Researcher: The target is a GCN5-related N-acetyltransferase from Streptomycetaceae.

Target sequence: MRLPGAFTAIPTVTGDGVRLRAPRQEDLPGLVRAFSDERVRRFMPVPCEYTAAHAQNFIDTAPAMWRAHRAVFVLADAASDTFIGEAELLSLNELYRSAEAAFLLDAPARRLRTAVAGVRLLCRFGFEELGLTRIEAFTDLDNRAVHYVGAHAGFRKEGIARGKIPGPGGQRRDCLVAALLPGDLAPQR

Starting minibinder: DEEDFEEDLEFFREFLESLDKEDLLRFLDFIMEPDPERFPNAEKLSREELIEALMEIFREEFQ

Modelled complex:
């Protein structure tokens, strides 16, 4: 297994019309827009108000996140290289060779083809470049679009994680648990 | 918008048509978590009937 901290620079990978790459200054407006969206605030534990300062900090600290073994990427359109979202592998376990996938598209880019391509590319990187053998996803039970994307990408349902995610007012929310193994991705030549 | 939905719908159908019956049943099981009894006897549906059922569910949820 190769840990994210062993990379000297954030890698760039391209496939199926999308690209994973390092965040850069030009991404700042897209990051603010994507992370301040009402849908993101509903389903993800993000700051109450996501600002340009938060986005700038993400851009500035992405290399440090990699050194701490959190593989963060911007997802971009492969042809234009413009920002369309954020993707990451986190909670890496070197002994078990596993990680959690998290994925977010900017609202204008929320299309089934794009989302599936992004998830598959992130997971392929995890399997092929990091040597992961299992990738997990935890999604709010009400986030129906993400369930379709996960199932389409090849994730298999494993159950309900009770109280997995913190919610507003101290309430905790249950998540659908799904996982992807290397053989679950369609063969790609 | 409506053009975007139709494009997503077409992409979804193309995907479903690439799957065998076992994988279609697995997909149905995945997305039916809130109502696992909605399709009793899904195993008795043909592959083509499963594809159309999944397309109808997609329309109901996203159109």

All structures and binding outcomes here are computed predictions, not measurements.

What does I31L do in the binder's second helix?

Modeller: The design ranks lower. Like isoleucine, leucine touches the target's Tyr148 and makes a backbone hydrogen bond to Arg144, and it also reaches His147. The contacts don't explain the decline, and we keep the starting design as the baseline.

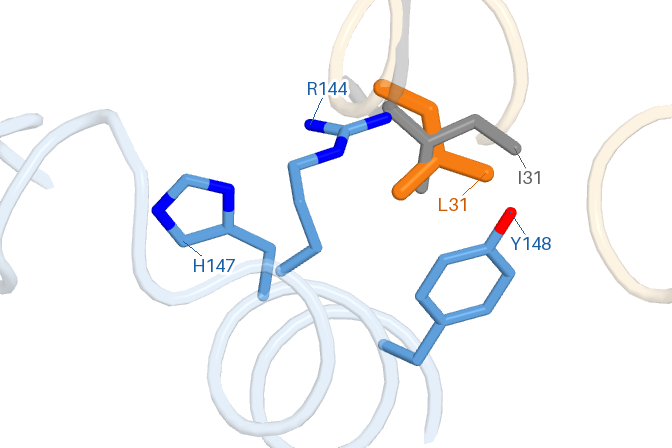
I31L beside Arg144, His147 and Tyr148, with the old side chain gray, the new one orange and target residues blue. These views use one predicted model apiece and draw its polar contacts as dashes; only those that persist from model to model count as bonds in the text.

Researcher: What about D8V+F30L, in the first and second helices?

Modeller: That is a far poorer predicted binder. Valine gives up Asp8's salt bridge to the target's Arg111 and hydrogen bond to the Leu112 backbone, and the binder's Asp4 loses Arg111 too. Phe30 lies across a broad target patch, of which leucine keeps His147, Ala151, Lys157 and Leu176 but misses Phe155, Arg156 and Ala178. Either mutation could be responsible.

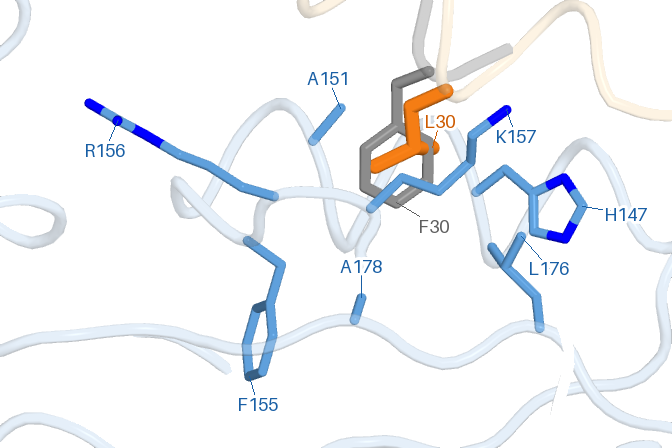
F30L with the target's His147, Ala151, Phe155, Arg156, Lys157, Leu176 and Ala178.

Researcher: And F15Q, in the first helix?

Modeller: The modelled interface deteriorates sharply. Glutamine still meets the target's His152, but that histidine now touches the binder's Phe12 instead of Phe11. A flexible amide may support this aromatic cluster less well than a flat ring.

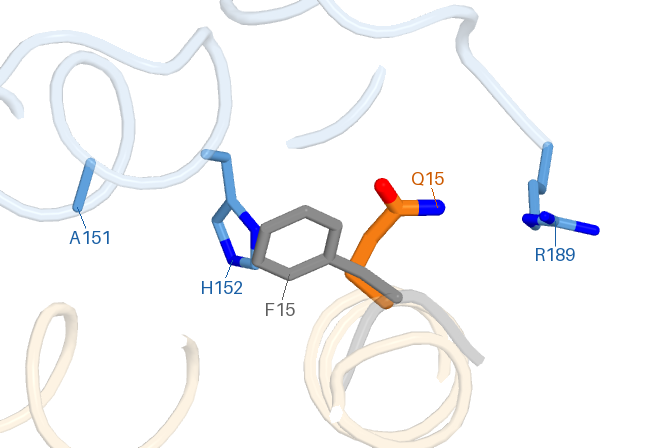
F15Q with the target's Ala151, His152 and Arg189.

Researcher: How does F15H+I57L fare?

Modeller: It ranks higher and becomes the baseline. His15 keeps a ring against the target's His152. In the third helix, Ile57 only grazes the target's Tyr148, whereas Leu57 hydrogen-bonds to it through the backbone. The binder's Phe11 also gains contact with Val116, though the hydrogen bonds from its Ile31 to Arg144 and Glu61 to Tyr148 disappear. Neither mutation can be credited alone.

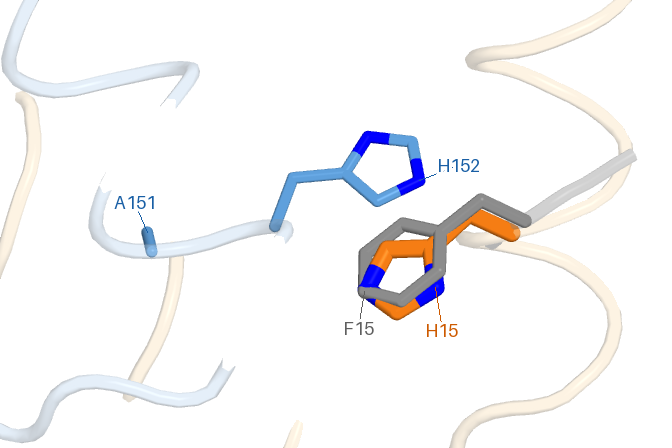
F15H with the target's Ala151 and His152.

Researcher: What happens with F11S, in the first helix?

Modeller: It is predicted to impair binding severely. Phe11 rests against the target's Leu112, Arg113, Val116 and His152, while serine only brushes Arg113. A small polar side chain probably leaves this largely nonpolar surface uncovered.

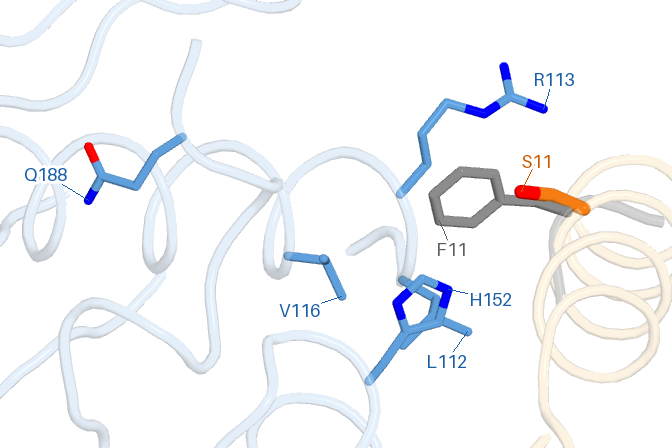
F11S with the target's Leu112, Arg113, Val116, His152 and Gln188.

Researcher: How about F30H+E61D?

Modeller: The ranking is about unchanged, so the baseline stays. His30 loses the target's Gly150 and Ala178 but covers the rest of the patch and hydrogen-bonds to the Phe155 backbone. Asp61, in the third helix, keeps glutamate's contacts with the target's Arg144 and Tyr148, adding a salt bridge and a hydrogen bond to them respectively. Gains and losses may cancel.

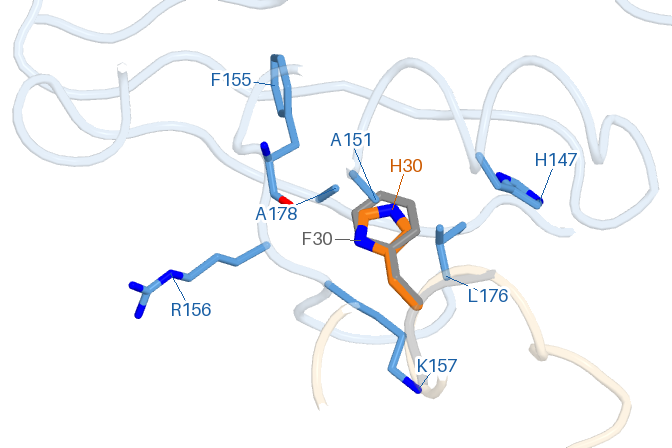
F30H with the target's His147, Ala151, Phe155, Arg156, Lys157, Leu176 and Ala178.

Researcher: And F30Y?

Modeller: This is a better predicted binder, and we carry it forward as the baseline. Tyrosine touches the same target residues as phenylalanine, and the binder's Pro34 gains contact with Arg144. A hydroxyl may suit a patch bordered by polar groups, but no new hydrogen bond appears, so the reason is uncertain.

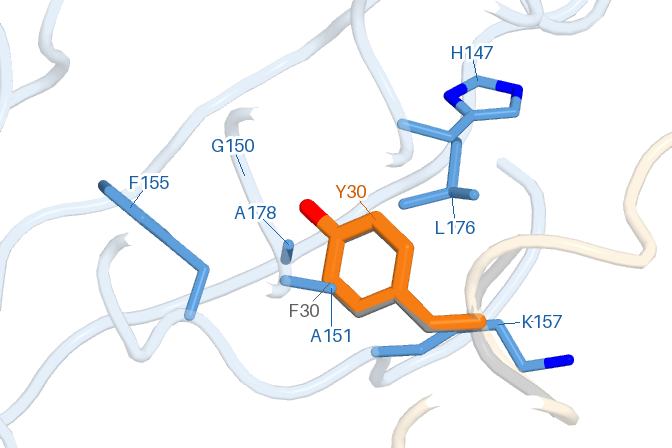
F30Y with the target's His147, Gly150, Ala151, Phe155, Lys157, Leu176 and Ala178.

Researcher: What does H15S do?

Modeller: It is expected to reduce affinity. Serine stays against the target's His152 and even adds a hydrogen bond to it, but the binder's Phe11 loses Val116. Together with the glutamine result, this suggests that a ring at position 15 matters more than hydrogen bonding.

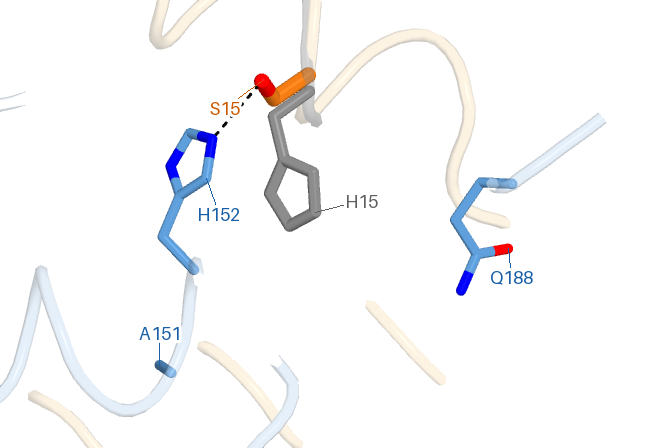
H15S with the target's Ala151, His152 and Gln188.

Researcher: What about E7A, in the first helix?

Modeller: Predicted binding holds steady, and so does the baseline. Glu7's salt bridge to the target's Arg111 goes, and alanine hardly reaches that residue. The binder's Asp4 and Asp8 still pair with the arginine, which probably makes Glu7 redundant.

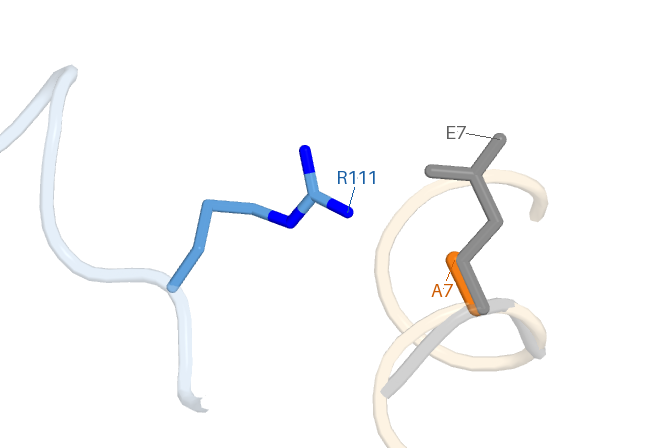
E7A with the target's Arg111.

Researcher: And D4A+I31V?

Modeller: The design ranks about level and isn't adopted. Ala4, in the first helix, loses the salt bridge to the target's Arg111 but still touches it and keeps the backbone hydrogen bond. Val31 meets the target's His147 and Tyr148 as isoleucine does, though the binder's Leu57 loses its hydrogen bond to Tyr148. Valine and isoleucine both branch next to the backbone, unlike leucine, so that shape may suit position 31.

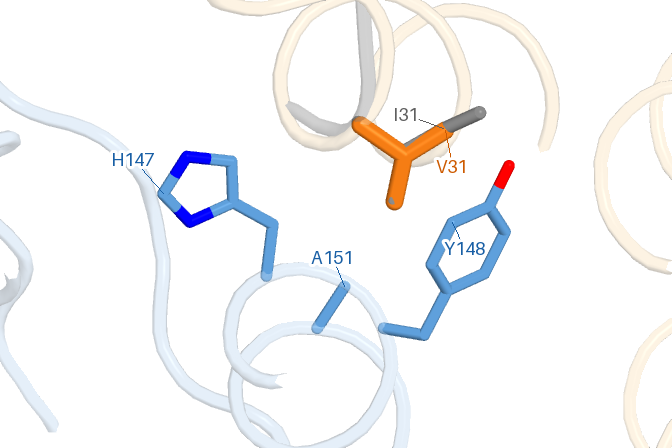
I31V with the target's His147, Tyr148 and Ala151.

Researcher: How does R26K+E33N compare?

Modeller: The modelled interface deteriorates. In the second helix, Lys26 keeps a positive charge near the target's Arg156 but loses arginine's direct contact with it. In the following loop, Asn33 trades Glu33's salt bridge to the target's Lys157 for a hydrogen bond and no longer touches Leu176. The binder's Asp29 also loses its backbone hydrogen bond to Lys157, and Pro34 leaves Leu141 and Arg144. A loosened loop is plausible, but the mutations' effects can't be separated.

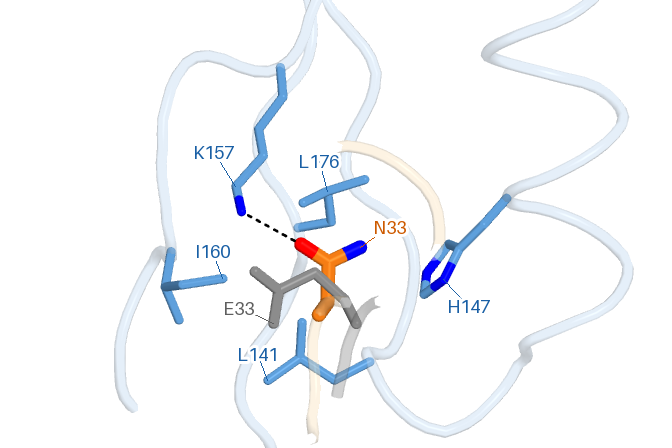
E33N with the target's Leu141, His147, Lys157, Ile160 and Leu176.

Researcher: What about R38Q, further along that loop?

Modeller: It is a poorer predicted binder. Arg38 sits near the target's Arg144, a like charge, whereas glutamine makes no lasting target contact, and the binder's Glu61 gains a salt bridge to Arg144. Those changes look favorable, so the contacts don't account for the result.

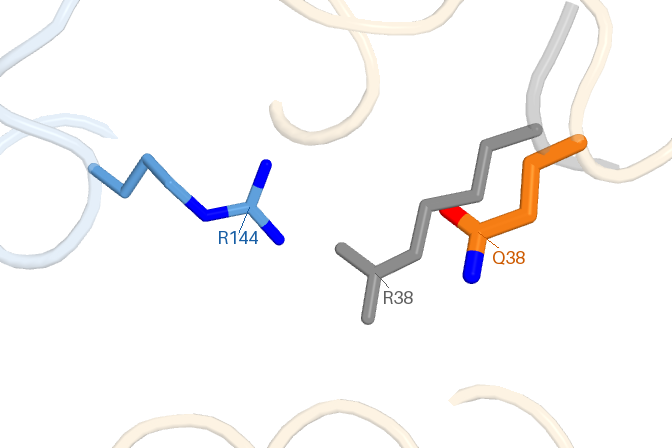
R38Q with the target's Arg144.

Researcher: And R26E+F62W?

Modeller: The pair is predicted to impair binding. Glu26 turns the like-charge pairing with the target's Arg156 into a salt bridge. In the third helix, Trp62 keeps the target's Ala145 and reaches Arg111, Leu112 and Val149, but gives up Phe62's contact with Tyr148. The binder's Glu33 and Pro34 both lose Leu141. The bulkier ring may shift the binder, although either mutation could be the cause.

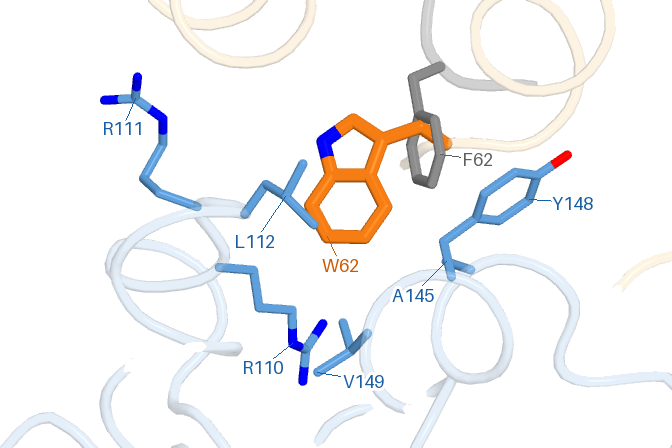
F62W with the target's Arg110, Arg111, Leu112, Ala145, Tyr148 and Val149.

Researcher: What does Y30H do?

Modeller: There is little change in ranking, and tyrosine stays. Histidine again gives up the target's Gly150 and Ala178 while hydrogen-bonding to the Phe155 backbone, which may compensate for its smaller ring. It also roughly matches phenylalanine when accompanied by E61D, so the order among these rings shouldn't be read too finely.

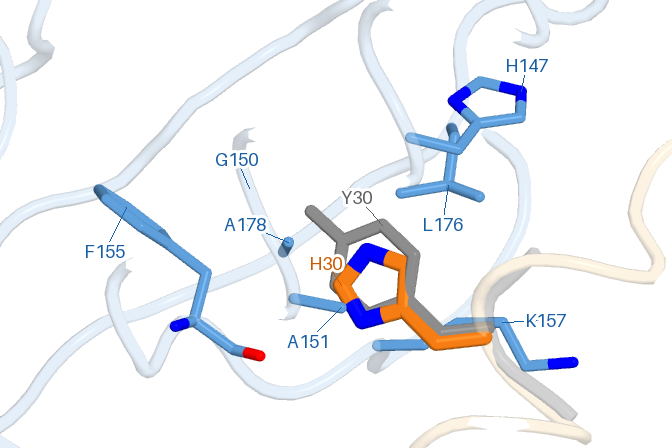
Y30H with the target's His147, Gly150, Ala151, Phe155, Lys157, Leu176 and Ala178.

Researcher: And D4A+D23G?

Modeller: Expected affinity is about the same, and the baseline stands. Ala4 again keeps its backbone hydrogen bond to the target's Arg111 without the salt bridge. Gly23, in the second helix, drops aspartate's salt bridge to the target's Arg189 and has no stable target contact. Both bridges appear dispensable, perhaps because water competes for exposed charges.

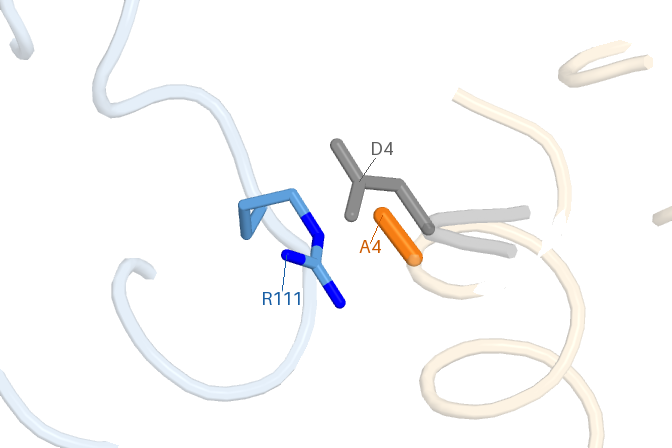
D4A with the target's Arg111.

Researcher: Which design is best overall?

Modeller: The one carrying F15H+F30Y+I57L. It ranks far higher than the start, and its interface is predicted with confidence.

Final sequence: DEEDFEEDLEFFREHLESLDKEDLLRFLDYIMEPDPERFPNAEKLSREELIEALMELFREEFQ

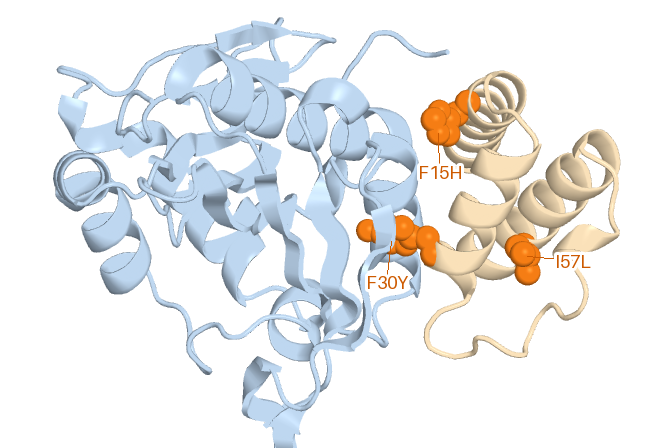
The final complex, with the target pale blue, the binder pale orange and the side chains that differ from the start as orange spheres.

Researcher: What does this target want from a binder?

Modeller: The predictions favor rings against its helical surface and adjoining strands. The binder's Phe11 covers the target's Leu112, Arg113, Val116 and His152, and position 15 does best with histidine or phenylalanine against His152. Position 30 suits tyrosine or histidine in the patch formed by the target's His147, Ala151, Phe155, Lys157 and Leu176. The binder's Phe12, Phe58 and Phe62 surround the target's Tyr148, though none is tested alone. Isoleucine or valine suits position 31, and Leu57 is favored in combination with His15.

Among the binder's charges, the predictions support keeping Asp8 by the target's Arg111 and Glu33 by Lys157, with the evidence coming only from paired mutations. The acids at positions 4, 7 and 23 look more expendable. The models disfavor serine at 11, serine or glutamine at 15, leucine at 31, glutamine at 38 and, less certainly, leucine at 30 or tryptophan at 62. An added hydrogen bond or a removed like-charge pairing is no guarantee of better predicted binding here.